Client: The target is a bacterial DUF5655 domain-containing protein, and the site mixes acidic and basic side chains with prolines and exposed backbone. How does a nanobody fit such a polar patchwork?

The target sequence: MDQNTLFFFNQKPEAIPLYEAFERRLLAELEGVIIQPQKSQITLKNRRVFGAVSFLAARKAKDRPDPYITITLGLNRREGSPRIDQASEPYPGRWTHHLVIGSVEEIDGELMAWVREAFEFAAAKR

The starting nanobody: QVQLVESGGGLAQAGGSLRLSCAASGRTSSIYAMAWFRQPPGKEREFVAAGRRSDDSTYYADSVKGRFTISRDNAKNTVYLQMNSLKPEDTAVYYCAASTVSVSDKARFFQYWGQGTQVTVSS

Computed backbone of the complex, before any changes:
């Protein structure tokens, strides 16, 4: 995990184990992922953005675990899983999904299948 | 800690109805999501329905959509499963589950479980 990623978690170091578990699977299972830490999110790309990691408050405060991260994924369909905390269609045929993750057990094969789908959707864009 | 007790199971005929209840006790304010799972004879436990506290959203397995309805009474800390148009393949032990963290259609995300109630649907 690089210095800019560590700095992103400077104010919330207790969330680092969640992010590390996610990053490890991301880099092990996908080829050519670019991780770009920014002020308010860690952007995930393969020349195009397919997702992000942030502290976006996708649930009311009382319903957010402590610690948590929010994983954001762009798909060409609306995923109906109960694990999706928020979904919106900012552009026709492009759905943004937010998932609040509070434990490493939630970083599982189902999540990584959605991550791969987002990765492939972004890679197929012209 | 949280304790869950199911009730309302029994014998029904195909086309009939049953209503299951799950009463929660203990630290019920910590519950974020409640769900119903079922285990048919000789099969793995499978998801039936779930609800979450934050926005009253409900989720259903495809096999029960339109026939089953999950609901809750927050004053009684109770969740219900209304089962209509019952079929023999609905025969299973039905389990109530609760999560303090998330909602999912996977059993491993639920920390608390009831002991189950048998539902048998005859043809």
């Amino acid at each position: 995990m690089d210095q800019n990623t560590l700095f992103f978690f400077n104010q919330k170091p207790e969330a680092i184990p969640l992010y590390e578990a996610f990053e490890r699977r991301l880099l092990a299972e996908l080829e050519g992922v670019i991780i770009q830490p920014q002020k308010s999110q860690i952007t995930l790309k393969n020349r195009r953005v397919f997702g992000a990691v942030s502290f976006l408050a996708a649930r009311k405060a009382k319903d957010r675990p402590d610690p948590y991260i929010t994983i954001t994924l762009g798909l060409n369909r609306r995923e109906g899983s109960p694990r999706i905390d928020q979904a919106s269609e900012p552009y026709p045929g492009r759905w943004t999904h937010h998932l609040v993750i509070g434990s490493v057990e939630e970083i599982d094969g189902e999540l990584m299948a959605w991550v791969r789908e987002a990765f492939e959707f972004a890679a197929a864009k012209r | 800690q949280v304790q869950l007790v199911e009730s309302g199971g029994g014998l029904a005929q195909a086309g009939g109805s049953l209503r299951l209840s799950c009463a929660a006790s203990g630290r019920t304010s910590s519950i974020y999501a409640m769900a119903w799972f079922r285990q048919p004879p000789g099969k793995e436990r499978e998801f039936v329905a779930a609800g979450r506290r934050s926005d009253d959203s409900t989720y259903y397995a495809d096999s029960v959509k339109g026939r089953f309805t999950i609901s809750r009474d927050n004053a009684k800390n109770t969740v219900y499963l209304q089962m209509n148009s019952l079929k023999p393949e609905d025969t299973a032990v039905y389990y109530c589950a609760a999560s303090t963290v998330s909602v999912s259609d996977k059993a491993r995300f639920f920390q608390y479980w009831g002991q189950g109630t048998q539902v048998t649907v005859s043809s």

Consultant: It has to balance charge pairing, hydrogen bonding and shape. All structures and binding effects here are inferred by computation, not observed. Numbering runs sequentially along each chain, without an antibody scheme.

Client: Replacements are always in the binder, and the starting nanobody is the working design. What about Y59F with R108Y? Y59 in CDR2 rests on target P82. R108 in CDR3 forms a salt bridge with target D108 and hydrogen-bonds to the target's E105 backbone.

Consultant: The pair is predicted to destabilize the complex severely, leaving no reliable pose. Tyrosine cannot supply the salt bridge, but either replacement could be responsible.

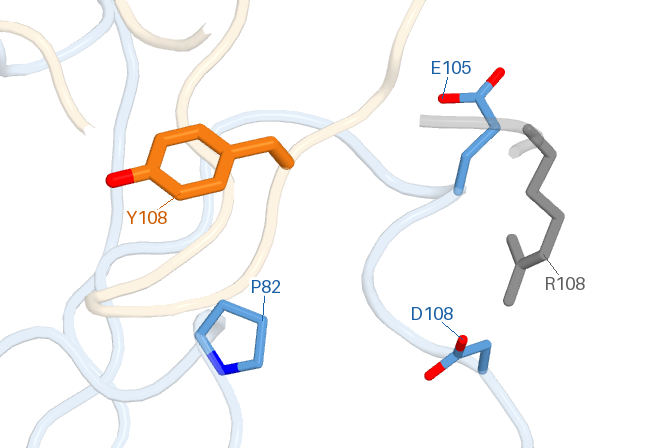
R108Y overlaid on the earlier pose near target P82, E105 and D108, with the old side chain gray, the new orange and the target blue. In every panel, a dashed line is a polar contact in that particular model; only those that persist from model to model count as bonds in the text.

Client: And Y59F with S102A? S102 in CDR3 only grazes target R59 and E106.

Consultant: Predicted stability is essentially unchanged, so the working design stays. F59 still covers target P82, and A102 remains peripheral. The hydroxyl at 59 seems dispensable, which casts suspicion on R108Y in the previous design.

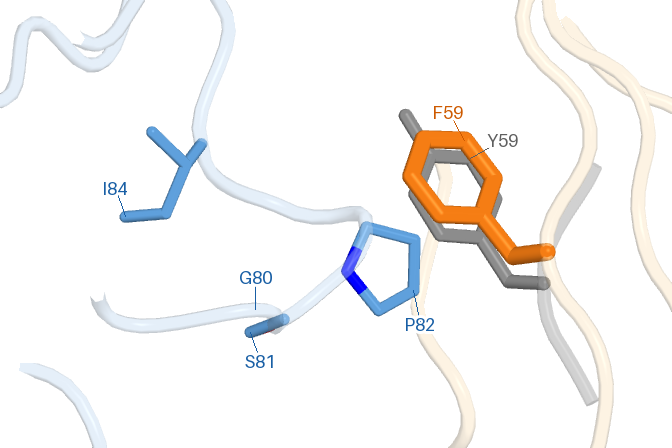
Y59F beside target G80, S81, P82 and I84.

Client: What if that same serine grows, with S102V?

Consultant: Again, predicted stability hardly moves, and it is not kept. V102 packs against target R83, whose backbone gains a hydrogen bond with binder V103. Binder V101 and S104 lose packing, perhaps cancelling the gain.

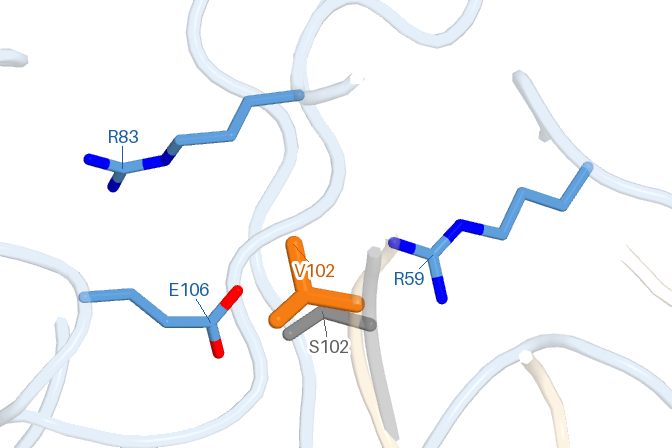
S102V with target R59, R83 and E106.

Client: How about R52K with Y59D? R52 in CDR2 pairs with target D85 and hydrogen-bonds to the target backbone at I84 and D85, while Y59 covers target P82.

Consultant: Together they are predicted to destabilize the complex greatly, and no credible pose emerges. Lysine keeps the charge but lacks arginine's broad hydrogen-bonding head, and aspartate is a poor cover for proline. Either could matter.

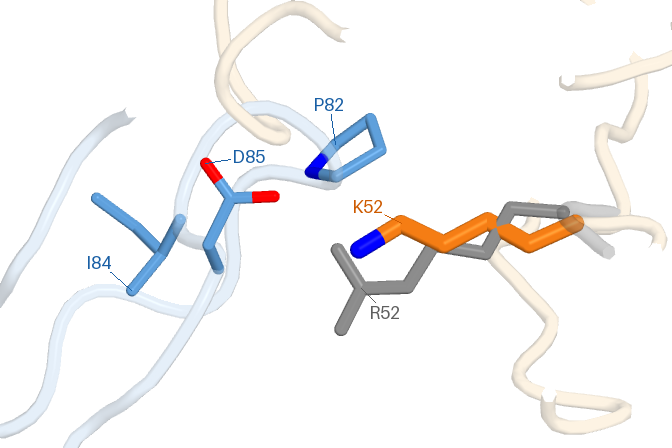
R52K overlaid on the earlier pose near target P82, I84 and D85.

Client: And R52H alone, at that same backbone contact?

Consultant: It too is predicted to destabilize the complex sharply, with no trustworthy pose. Shorter and mostly neutral, histidine probably cannot reproduce arginine's bonds.

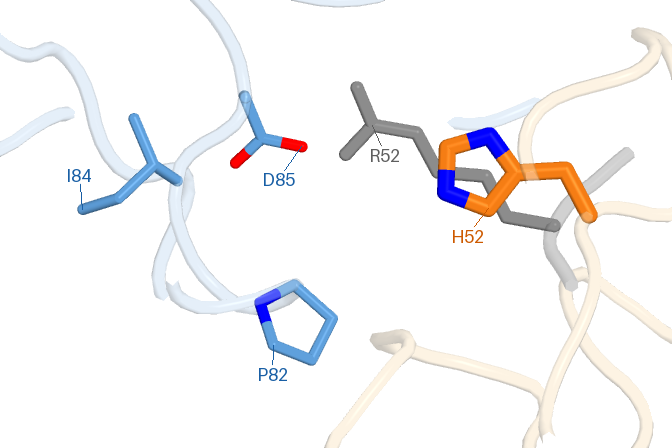
R52H near target P82, I84 and D85.

Client: F109 in CDR3 lies against target R83 and E106. What does F109L do?

Consultant: It is predicted to stabilize the complex greatly and becomes the working design. Leucine keeps those contacts and adds target E105, although binder R52 loses its salt bridge. A branched side chain may fit the carbon stems of these charged residues better than a flat ring.

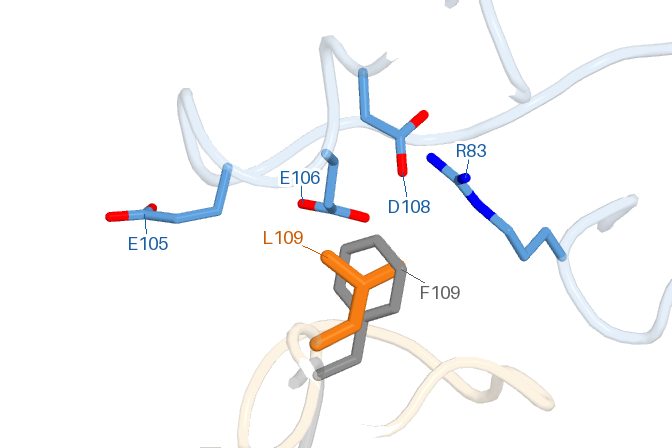
F109L among target R83, E105, E106 and D108.

Client: Now Y32F with S104G? Y32 in CDR1 hydrogen-bonds to target R59 and packs against it and target D63. S104 in CDR3 touches target R83.

Consultant: The complex is predicted to be heavily destabilized, with no dependable pose. Phenylalanine lacks the hydroxyl and glycine may loosen the loop, but their effects cannot be separated.

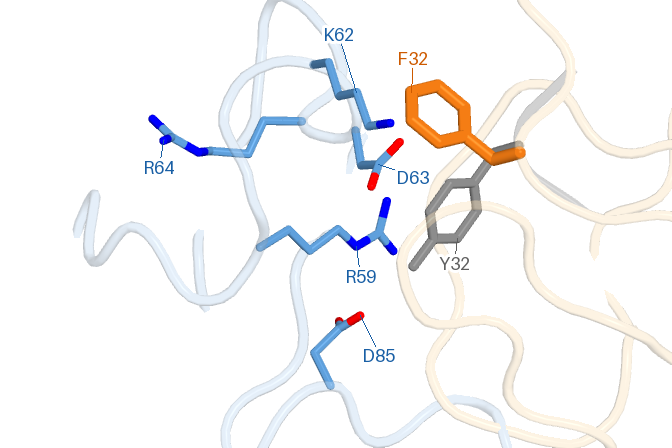
Y32F overlaid on the earlier pose near target R59, K62, D63, R64 and D85.

Client: What about Y59N, replacing the ring on target P82?

Consultant: That is predicted to destabilize the complex strongly. Asparagine scarcely reaches the proline, and extra packing by binder V101 does not compensate. Since phenylalanine is tolerated, the aromatic face is probably what counts.

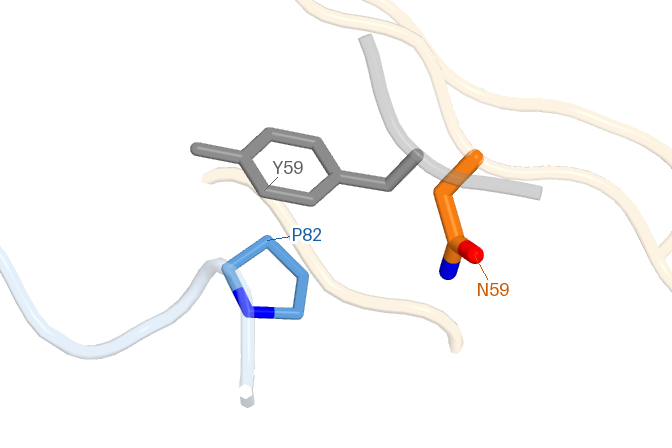
Y59N beside target P82.

Client: Suppose Y32Q comes with S104T, changing the contacts with target R59, D63 and R83?

Consultant: They are predicted to destabilize the complex by a wide margin. Q32 still touches target D63 but loses target R59. T104 stays on target R83, while binder L109 loses it. Either disturbance could contribute.

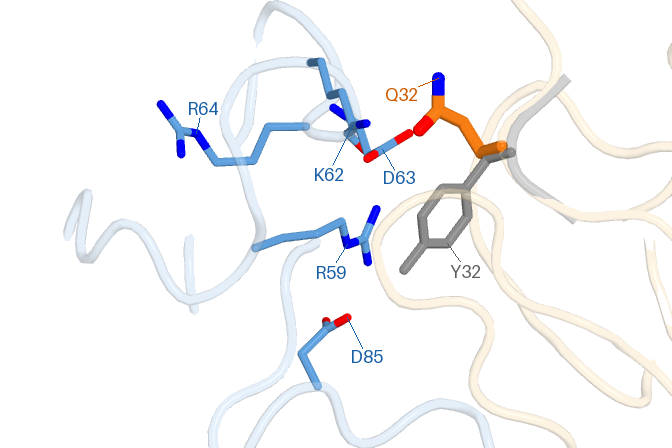
Y32Q with target R59, K62, D63, R64 and D85.

Client: In the working design, R52 only brushes target P82 and D85. What happens with R52G?

Consultant: The replacement is predicted to destabilize the complex badly, leaving the pose uncertain. Those faint contacts do not explain it. Arginine may bond more than this pose suggests, or support the binder's loops.

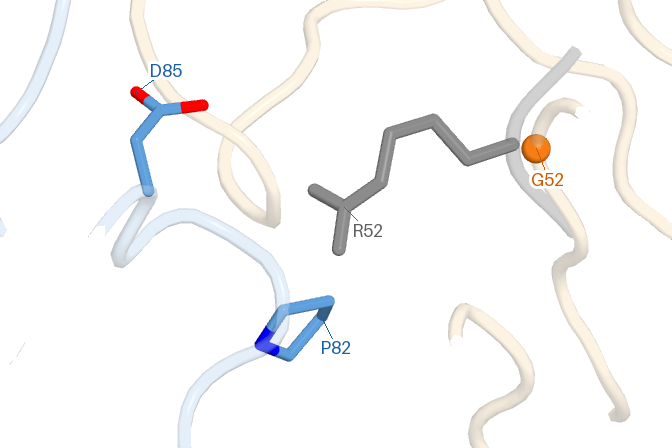
R52G overlaid on the earlier pose near target P82 and D85.

Client: And Y32H alone, where tyrosine meets target R59 and D63?

Consultant: The complex is predicted to be much destabilized. Histidine keeps target D63 but loses target R59, and a restored salt bridge from binder R52 does not rescue it. Tyrosine's reach to that arginine seems important.

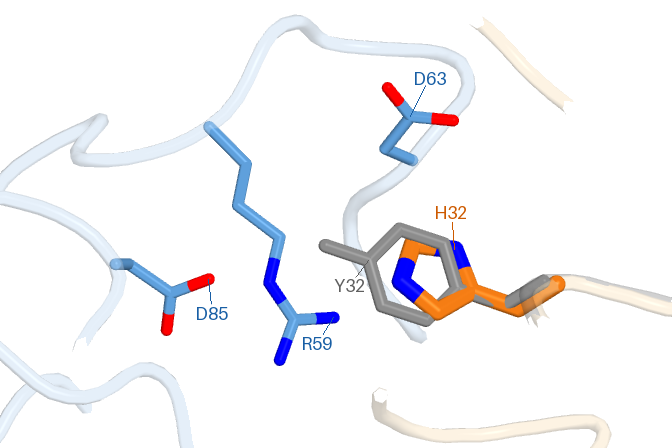
Y32H near target R59, D63 and D85.

Client: What about Y32L with Y59S, replacing the rings on target R59, D63 and P82?

Consultant: This combination is predicted to destabilize the complex drastically, and no convincing pose forms. Leucine has no hydroxyl and serine little surface, so both are plausible causes.

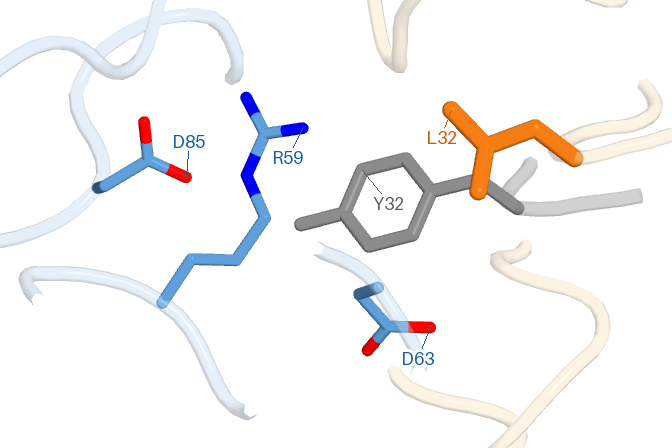
Y32L near target R59, D63 and D85.

Client: How do V101Y and S102V fare together? V101 in CDR3 hydrogen-bonds through its backbone to target R59, and S102 skims target R59 and E106.

Consultant: They are predicted to stabilize the complex clearly, and both join the working design. Y101 keeps the backbone bond and spreads over target P65, S103 and E106. V102 packs on target E106, and binder V103 gains a backbone bond with target R83. Broader packing is the likely benefit. S102V made little difference earlier, which hints at tyrosine, but Y101 is never tried alone.

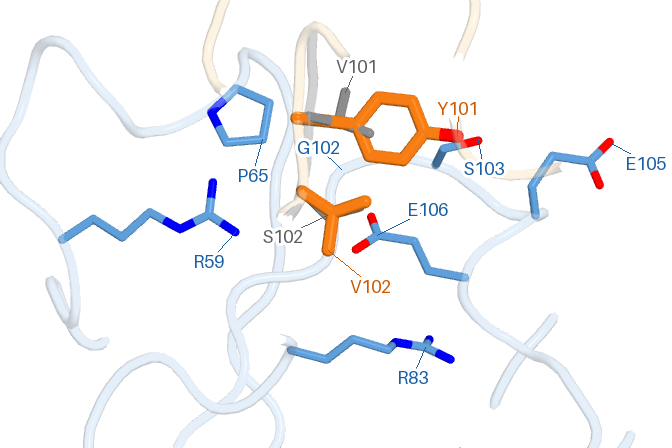
V101Y and S102V with target R59, P65, R83, G102, S103, E105 and E106.

Client: S104 sits against target R83. What about S104D?

Consultant: It is predicted to destabilize the complex severely, with no reliable pose. Despite the arginine, target E106 and E110 lie nearby and may repel aspartate. Glycine and threonine appear here only in pairs, so charge is not established as the cause.

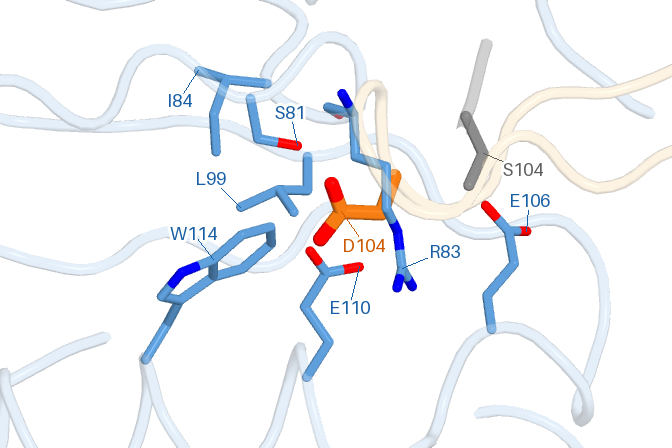
S104D overlaid on the earlier pose near target S81, R83, I84, L99, E106, E110 and W114.

Client: S54 in CDR2 hydrogen-bonds to target D63. And S54D?

Consultant: The complex is predicted to be strongly destabilized. Aspartate forms a salt bridge with target K62 but also sits close to target D63. Trading a hydrogen bond for that repulsion probably outweighs the new pairing.

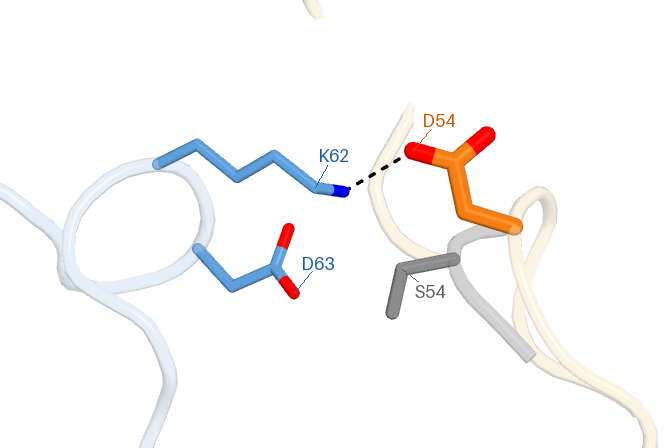
S54D beside target K62 and D63.

Client: What of V102D, where valine packs on target E106?

Consultant: That is predicted to destabilize the complex greatly, and no credible pose remains. Serine, alanine and valine are all tolerated here, so an acid facing glutamate is the likely problem.

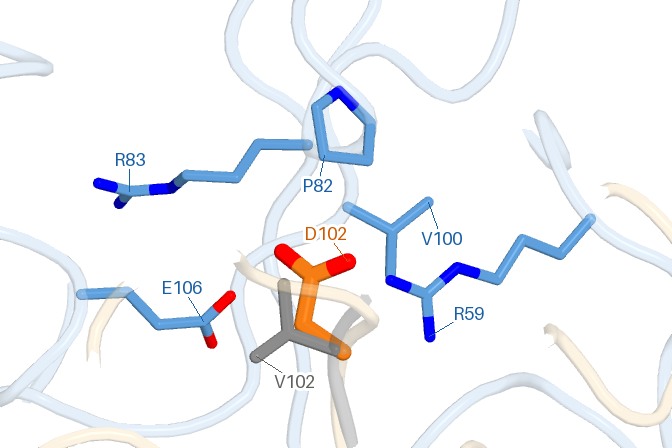
V102D overlaid on the earlier pose near target R59, P82, R83, V100 and E106.

Client: V103 in CDR3 rests on target P82 and shares a backbone hydrogen bond with target R83. What does V103A do?

Consultant: It is predicted to stabilize the complex substantially and is carried forward. Alanine keeps both contacts. Binder R52 gains hydrogen bonds to the target backbone at P82 and I84, and binder R53 at K62, while binder S54 lets go of target D63. Less bulk may let CDR2 settle closer.

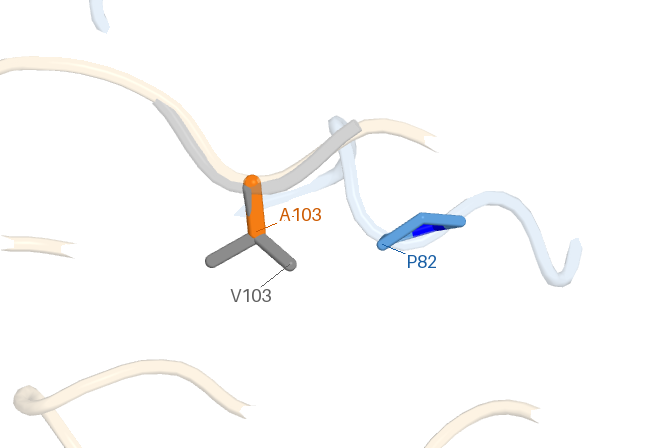
V103A beside target P82.

Client: Which design is best overall?

Consultant: This one, carrying V101Y, S102V, V103A and F109L. Its interface is modelled with confidence, and the complex is predicted to be far more stable than at the start.

Its sequence: QVQLVESGGGLAQAGGSLRLSCAASGRTSSIYAMAWFRQPPGKEREFVAAGRRSDDSTYYADSVKGRFTISRDNAKNTVYLQMNSLKPEDTAVYYCAASTYVASDKARLFQYWGQGTQVTVSS

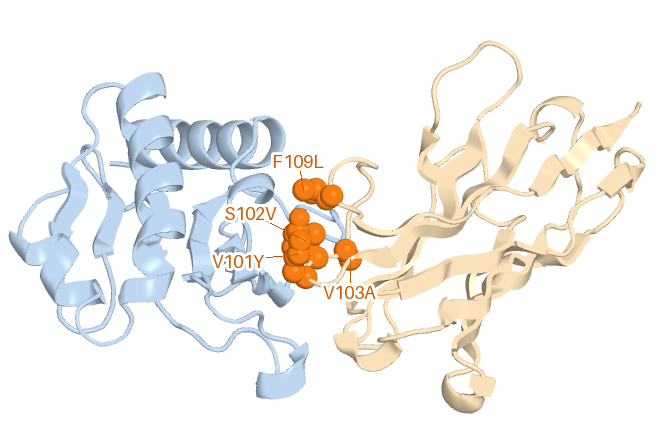
The final complex, with the target pale blue, the binder pale orange and changed side chains as orange spheres.

Client: So what does this target want from a binder?

Consultant: The predictions favor tyrosine at binder position 32 against target R59 and D63, an aromatic ring at 59 over target P82, and arginine at 52 for the neighboring backbone. In CDR3, they favor Y101 with V102 for broad packing, a small alanine at 103, serine retained at 104, and leucine at 109 against target R83, E105 and E106.

Binder R53, K106 and R108 make modelled salt bridges with target D63, E110 and D108, respectively, though none is tested alone. The predictions argue against shortening 32, 52 or 59, and against aspartate at 54, 102 or 104, where a nearby target base comes with an acidic neighbor.